# Edits to a nanobody against the flavin reductase RutF

The target was the NADH-FMN oxidoreductase RutF from Burkholderiales, of the flavin reductase (DIM6/NTAB) family.

Target sequence: MKTALTSPGPVAAEPGTFESKEQTTQWRQAMAEFPSGLTIVTTMDNERPSGTTVSAFCSLSLRPRLLLVCLDLRSNTLKAINETGRFAVNILSAQAQPLALKFGVKEGDKFADVDYQVGDLGCPLLSDCCANIECHVHASYIEGDHAILIGKPALIRREPAHPALVYHRGAFNA

Starting nanobody, numbered sequentially along the chain: QVQLQESGGGLVQAGGSLRLSCAASGSIDNGHLVGWYRQAPGKQREFVAISGGDVTYYAGSVKGRFTISRDNAKNTVYLQMNSLEPEDTAVYYCNVDEGSDDYWGQGTQVTVSA

Backbone model:
Amino acid sequence: MKTALTSPGPVAAEPGTFESKEQTTQWRQAMAEFPSGLTIVTTMDNERPSGTTVSAFCSLSLRPRLLLVCLDLRSNTLKAINETGRFAVNILSAQAQPLALKFGVKEGDKFADVDYQVGDLGCPLLSDCCANIECHVHASYIEGDHAILIGKPALIRREPAHPALVYHRGAFNA
Amino acid sequence: QVQLQESGGGLVQAGGSLRLSCAASGSIDNGHLVGWYRQAPGKQREFVAISGGDVTYYAGSVKGRFTISRDNAKNTVYLQMNSLEPEDTAVYYCNVDEGSDDYWGQGTQVTVSA
Repeated sequence: MKTALTSPGPVAAEPGTFESKEQTTQWRQAMAEFPSGLTIVTTMDNERPSGTTVSAFCSLSLRPRLLLVCLDLRSNTLKAINETGRFAVNILSAQAQPLALKFGVKEGDKFADVDYQVGDLGCPLLSDCCANIECHVHASYIEGDHAILIGKPALIRREPAHPALVYHRGAFNA
Repeated sequence: QVQLQESGGGLVQAGGSLRLSCAASGSIDNGHLVGWYRQAPGKQREFVAISGGDVTYYAGSVKGRFTISRDNAKNTVYLQMNSLEPEDTAVYYCNVDEGSDDYWGQGTQVTVSA
């Protein structure tokens, strides 16, 4: 038996900060209960590497093989990917915690002293990863304050010798 | 909306120490990236230190001399600056990043005399 749908009238959001801040905190805390790996998404724009730390990553499809990542619309890496049409997902190993933070820095050259190889599509493939997956952008969707990038893999590299970096409740390897 | 206020800056002789504080009007937790940046006169703002969860990362020029820390119960971020050099002279800014938005303080002046 289906429940009849009701359409509540519009609810005016309370202007101000308290309920919006509480809702944001509750949202962030609930999302933090889901343990995840951590990635750095990279691209190369006219010999300039770009990258950002991303936890919003998953396998999407087997036939065809597709993955997705979600990037903040303000991200310079997203802007670069929109120009290049390609990106790599660098799945971090447990010892790459400092690298994850480095790619969260607001200013400076994130790639200074970062060891990487260049993939078949030209994307940086970072060292100290469990896997690197280089993709063409298959599709892109804007939802809320993020873009969903659908990637079609062109190159897959695994480094199974290291344990994966785990992120849970704001802590690494918890 | 989070407001940030830095304090603890001032004039210090080379080799000295200062501890900067950044008080946040809202809650800070381990999911926030917190950091310090600085801007010397005529230069672009540059990275100093960042903390996420239990992990920290420093600019090469300050590593070993500066320590970022936080007290989430007090909603406060700290920067302990030791072995200060004249090149550390700058306005120091606190940053708190909560994903879709990030917040900056007004800055506190640090001046290191020879």

All structures here were generated by modelling, and all effects on binding were predicted from them rather than measured.

## The CDR loops and the target's charged side chains

The first variant changed the binder's Asn30 to Val in CDR1 and Tyr57 to Trp in CDR2. Asn30 had rested against target Gly170, while Tyr57 lay across Leu101, Lys102 and Val105 and hydrogen-bonded to Lys102. In simulations of the complex, this variant was predicted to bind less favorably than the starting design, which remained the current lead. It could not be placed reliably on the target. Trp is bulkier than Tyr and lacks its hydroxyl, but either edit could have been responsible.

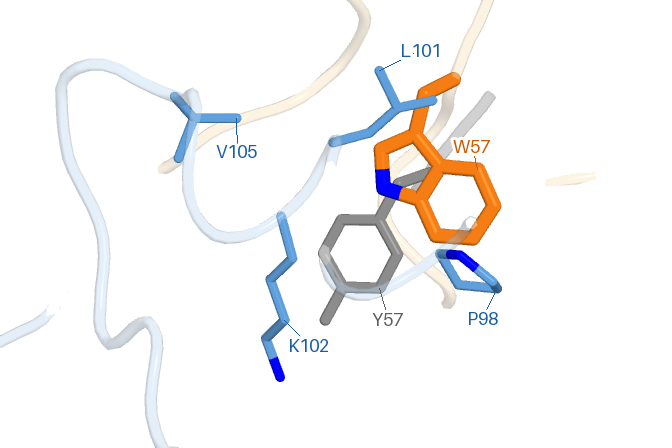
Tyr57 to Trp beside target Pro98, Leu101, Lys102 and Val105, with the old side chain gray, the new one orange and the target's residues blue. In every panel, a dashed line is a polar contact in that particular model; the text follows the consensus of the predictions, so the two can differ.

In CDR3, Asp97 to Glu altered a residue that lay against target Lys106 and formed a salt bridge with it. For this variant, binding was expected to be weaker than the current lead's. Its position on the target was uncertain. Since the charge was preserved, the extra methylene may have carried the carboxylate past the best spot for meeting the lysine.

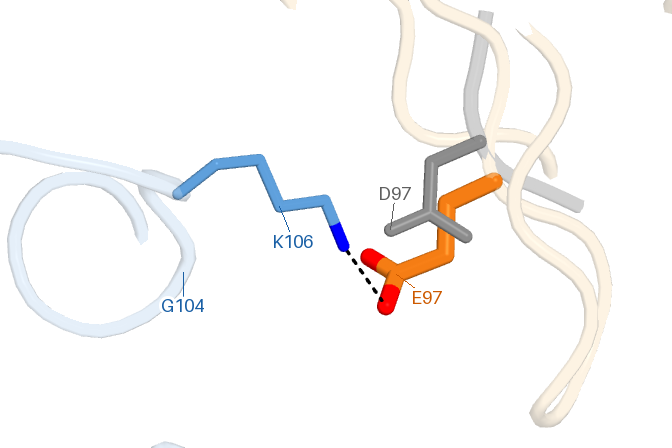
Asp97 to Glu, with target Gly104 and Lys106.

Asp102 to Ser replaced another CDR3 acid, one that paired with target Arg74 and leaned on Lys106. Against the current lead, the prediction was weaker binding. No dependable binding geometry emerged. A short, neutral serine cannot form a salt bridge, which probably mattered between these positively charged neighbors.

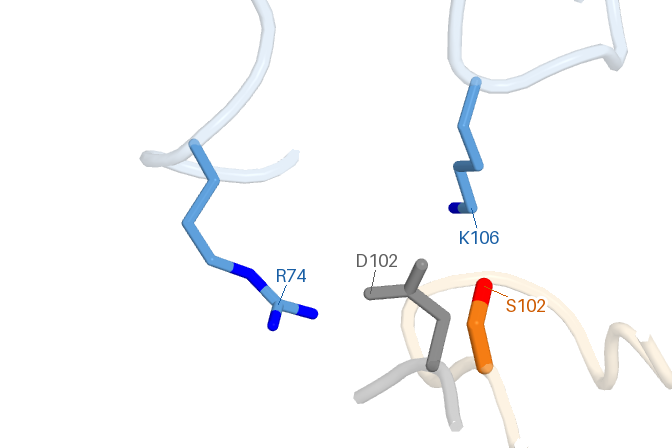
Asp102 to Ser, with target Arg74 and Lys106.

The next variant combined Asn30 to Leu with Asp102 to Lys, changing the binder's contacts with target Gly170 and with Arg74 and Lys106, respectively. Together, these edits were predicted to disfavor binding. The modelled complex was again unreliable. A lysine facing Arg74 and Lys106 would plausibly be repelled, although its effect could not be separated from that of Leu30.

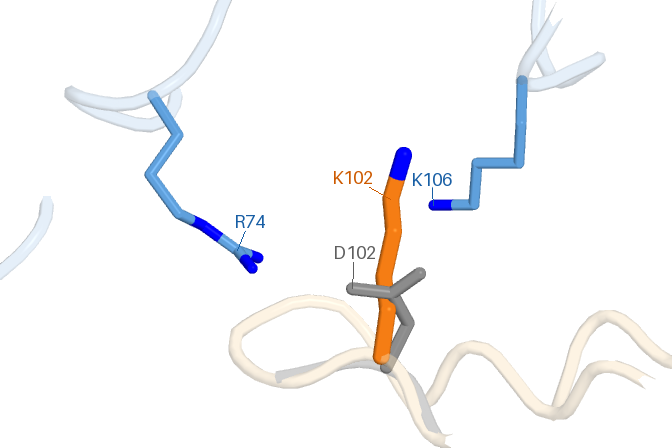
Asp102 to Lys, laid onto the earlier design's pose, with target Arg74 and Lys106.

Back in CDR2, Tyr57 to Asp exchanged the ring that covered target Leu101, Lys102 and Val105 for a small acid. After this edit, the binder showed a loss in predicted affinity relative to the current lead. The modelling did not settle on a trustworthy pose. Asp might in principle pair with Lys102, but it offers little to leucine and valine, so the loss of nonpolar cover was the likely cost.

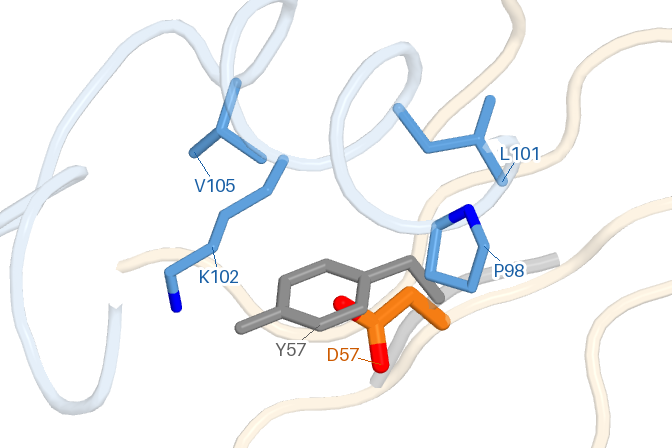
Tyr57 to Asp, with target Pro98, Leu101, Lys102 and Val105.

Gly99 to Pro changed a CDR3 residue that only grazed target Asp72 and Arg74. In simulations, the proline variant was predicted to bind less favorably than the current lead. How it would sit on the target was unclear. Proline restricts the backbone and removes its amide hydrogen, so it may have distorted the loop that presented Asp97 and Asp102.

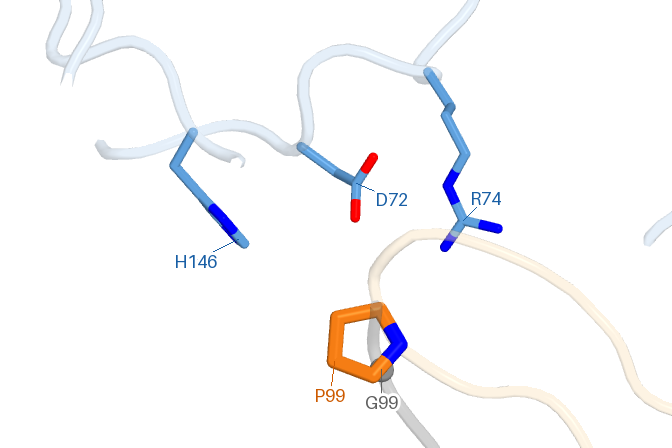
Gly99 to Pro, laid onto the earlier design's pose, with target Asp72, Arg74 and His146.

Further along CDR3, Asp101 to Asn neutralized a side chain in marginal contact with target Arg74. Binding was expected to be weaker than the current lead's. This variant also lacked a convincing pose. Asn is nearly the same shape as Asp, which suggested that the charge was useful near Arg74 even without close contact.

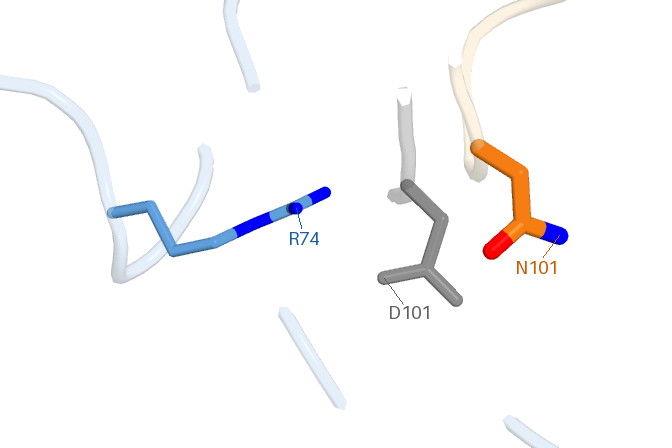
Asp101 to Asn, with target Arg74.

## CDR1 and the Arg28 helix

Gly31 to Leu added a side chain where the binder had only brushed target Arg28, Tyr167 and Gly170. Compared with the current lead, predicted binding was far stronger. Leu31 packed against Arg28, Gln29 and Ala32 on a target helix and against Arg169 in a loop, and its backbone hydrogen-bonded to Arg28. Elsewhere, the binder's Glu98 gained a salt bridge with target Lys21, while Asn30 lost its contact with Gly170.

Leucine probably filled space that glycine had left empty, burying itself against the alanine and the aliphatic stems of the polar side chains. This variant became the current lead.

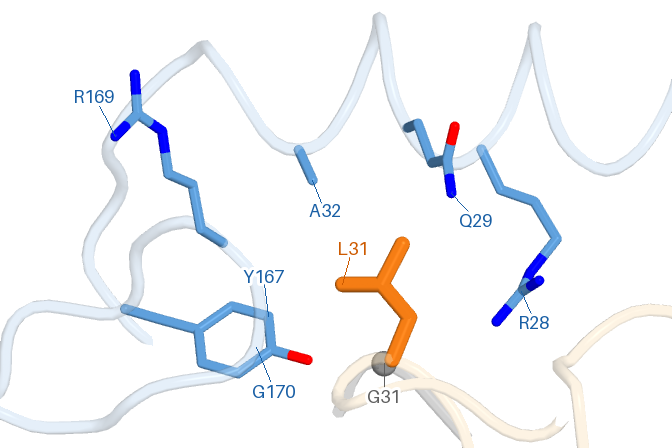
Gly31 to Leu, with target Arg28, Gln29, Ala32, Tyr167, Arg169 and Gly170.

## The Leu101 helix and the CDR3 flank

Thr56 to Asp and Tyr57 to Trp were then made together in CDR2. Thr56 had skimmed target Leu101, and in the current lead Tyr57 packed against Leu101 and Lys102 and hydrogen-bonded to the latter. The pair was predicted to disfavor binding strongly.

Asp56 stayed at the edge of Leu101, while Trp57 kept the packing and reached Pro98 but made no hydrogen bond to Lys102. Further away, the binder's Tyr37 lost contact with target Glu107, and Asp102 lost the salt bridge it had by then formed with Lys106. A charge beside leucine or an oversized ring could have shifted the binder, but neither edit was isolated.

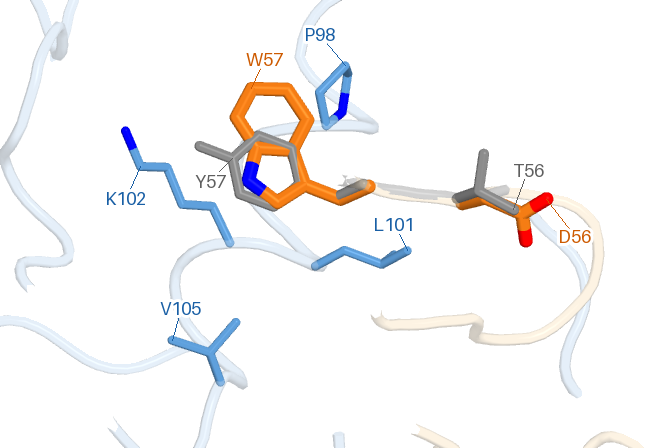
Tyr57 to Trp and Thr56 to Asp, with target Pro98, Leu101, Lys102 and Val105.

In CDR3, Ser100 to Asn changed a residue whose backbone hydrogen-bonded to target Arg74. After the edit, predicted affinity was about level with the current lead's. Asn100 kept that bond, and the binder's Tyr57 regained contact with target Val105. A bond made by the main chain probably depended little on which small polar side chain was attached. The edit was not kept.

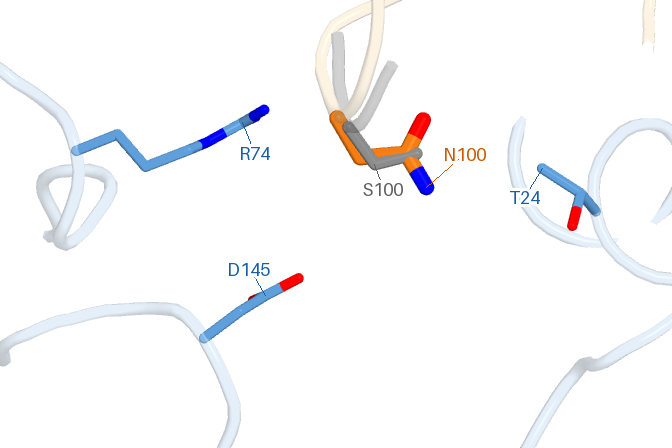
Ser100 to Asn, with target Thr24, Arg74 and Asp145.

Tyr103 to Arg replaced a CDR3 ring that lightly touched target Lys21. In simulations, this variant was predicted to bind less favorably than the current lead. Arg103 found no lasting partner. The binder's Ile50 and Tyr57 gained packing against target Leu101 and Pro98, respectively, but Tyr37 lost it against Glu107 and Asp102 against Lys106. An added positive charge may have been unwelcome near Lys21 on an already basic surface.

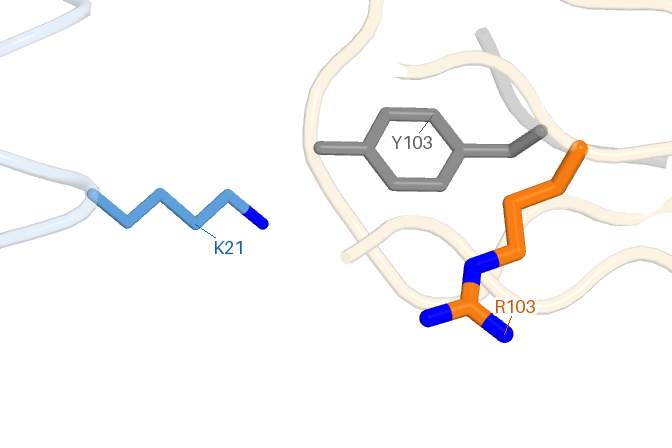
Tyr103 to Arg, with target Lys21.

The following variant paired Tyr57 to Phe with Glu98 to Asp. Tyr57 had packed on target Leu101 and Lys102 and hydrogen-bonded to Lys102. Glu98 had formed salt bridges with Lys21 and Arg28, and also met Arg28 through packing and a backbone hydrogen bond. Binding was expected to be weaker than the current lead's.

Phe57 kept the packing and added Pro98 but lacked the hydrogen bond. Asp98 retained the Lys21 bridge and the backbone bond, yet lost its side-chain contacts with Arg28, while the binder's Asn30 returned to target Gly170. The missing hydroxyl, the shorter acid or both could have accounted for the decline.

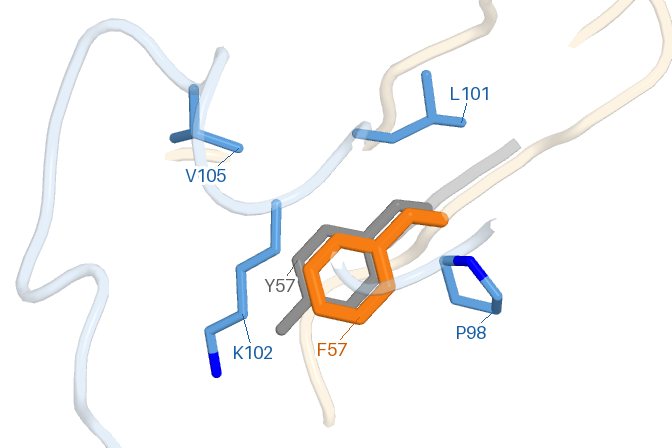
Tyr57 to Phe, with target Pro98, Leu101, Lys102 and Val105.

Thr56 to Ser removed a methyl group from the CDR2 residue that skimmed target Leu101. Against the current lead, the prediction was stronger binding. Ser56 touched Leu101 just as lightly, and the contacts did not explain the gain. This variant, carrying Leu31 and Ser56, became the current lead.

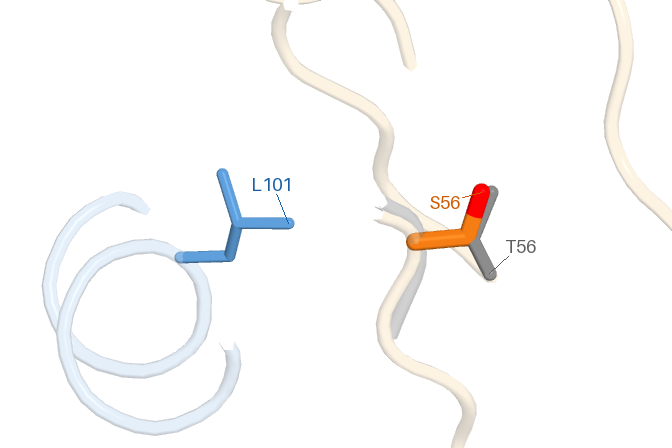
Thr56 to Ser, with target Leu101.

## CDR2 by the Phe172 loop, and CDR3 at Lys106

Asp54 to Ala and Asp102 to Ser removed an acid from each of CDR2 and CDR3. Asp54 had made only glancing contact with target Phe172, whereas Asp102 packed against Lys106 and formed a salt bridge with it. These edits were predicted to disfavor binding by a wide margin.

Ala54 had no stable contact, and Ser102 scarcely reached Lys106. The binder's Asn95 also came away from Lys106, although Arg45 gained packing against target Glu107. A loosened hold on Lys106 was a likely cause, consistent with the earlier result for Ser102 alone, but Ala54 may have contributed.

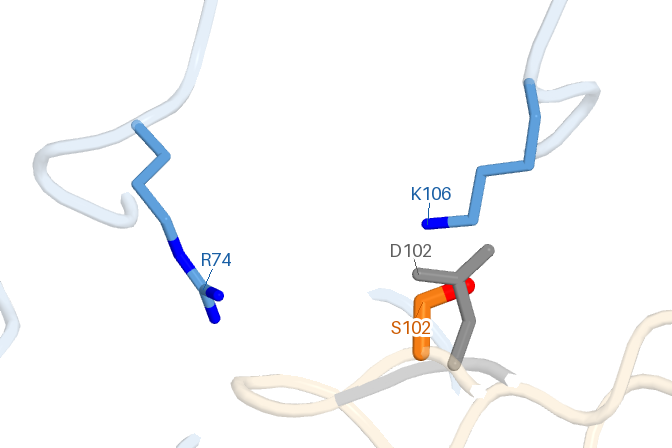
Asp102 to Ser, with target Arg74 and Lys106.

Gly52 to Asn introduced a side chain in CDR2 where the binder had just grazed target Leu101, Gly170 and Phe172. After this edit, the binder showed roughly the same predicted affinity as the current lead. Asn52 packed against Leu101 and hydrogen-bonded to the backbone of Gly170. These contacts may only have offset the cost of taking a polar amide out of water, and the current lead was unchanged.

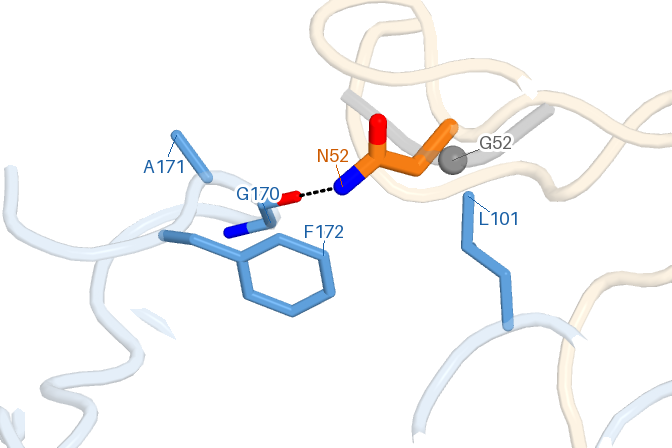
Gly52 to Asn, with target Leu101, Gly170, Ala171 and Phe172.

Gly52 to Asn was also tried together with Asp54 to Asn. In the current lead, both old residues lay at the fringe of target Phe172, with Gly52 also near Leu101 and Gly170. In simulations, the double variant was predicted to bind more favorably than the current lead.

Asn52 now packed against Leu101 and Phe172, while Asn54 lay against Ala171 and hydrogen-bonded to the backbone of Phe172. Between them, the binder's Gly53 formed a main-chain hydrogen bond with target Gly170. Ile50 and Tyr57 also gained contact with target Gly104 and Pro98, respectively. Since Asn52 alone had been neutral, the gain appeared to need Asn54, though Asn54 was never tried without it. An uncharged amide can donate hydrogen bonds as well as accept them, which probably suited this exposed backbone better than a carboxylate. Both edits were kept.

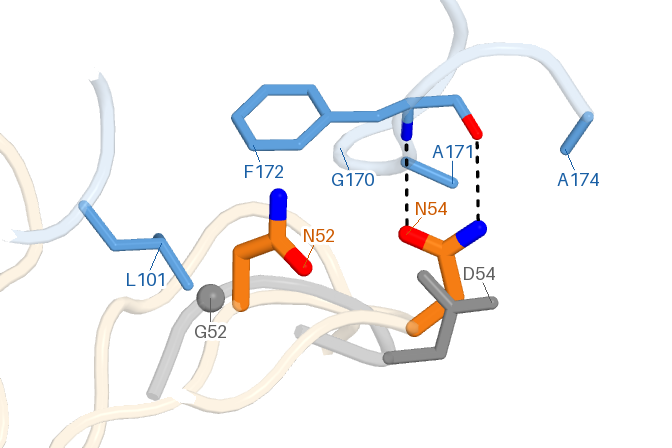
Gly52 to Asn and Asp54 to Asn, with target Leu101, Gly170, Ala171, Phe172 and Ala174.

## The whole interface

The best design overall carried Gly31 to Leu, Gly52 to Asn, Asp54 to Asn and Thr56 to Ser. It was predicted to bind far more strongly than the starting nanobody, and its interface was modelled with confidence.

Final sequence: QVQLQESGGGLVQAGGSLRLSCAASGSIDNLHLVGWYRQAPGKQREFVAISNGNVSYYAGSVKGRFTISRDNAKNTVYLQMNSLEPEDTAVYYCNVDEGSDDYWGQGTQVTVSA

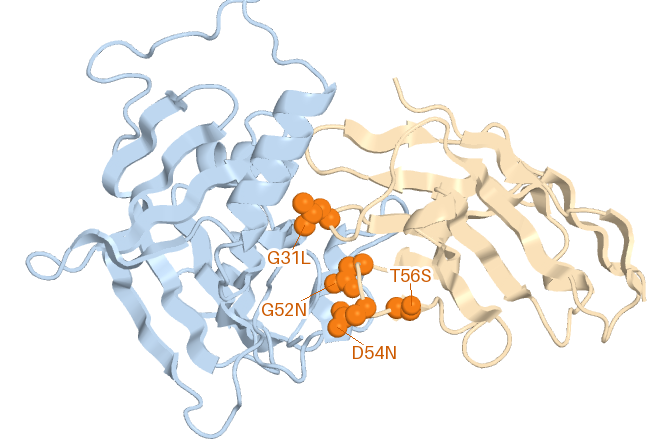
The final complex, with the target pale blue, the binder pale orange and the side chains that differ from the start as orange spheres.

## What the predictions favored

On the target's basic surface, the predictions favored acids in CDR3. In the final design, Asp97 and Asp102 formed salt bridges with target Lys106, which the binder's Tyr37, Asn95 and Trp104 also packed against. Asp101 paired with target Arg74, and framework Arg45 with target Glu107. Position 100 bonded through its backbone and accepted either Ser or Asn.

The target's helices favored nonpolar cover. Leu31, beside target Arg28, Gln29 and Ala32, gave the largest predicted gain. The binder's Phe47, Ile50, Val55 and Tyr57 covered the patch around target Leu101 and Val105, with Ser preferred to Thr at position 56. Along the target loop from Gly170 to Phe172, neutral amides at binder positions 52 and 54 were favored as a pair.

The predictions argued against lengthening Asp97, neutralizing Asp101 or Asp102, placing proline at 99 or adding positive charge to CDR3. Every variant that replaced Tyr57 also fared worse, although only Asp was tried there on its own.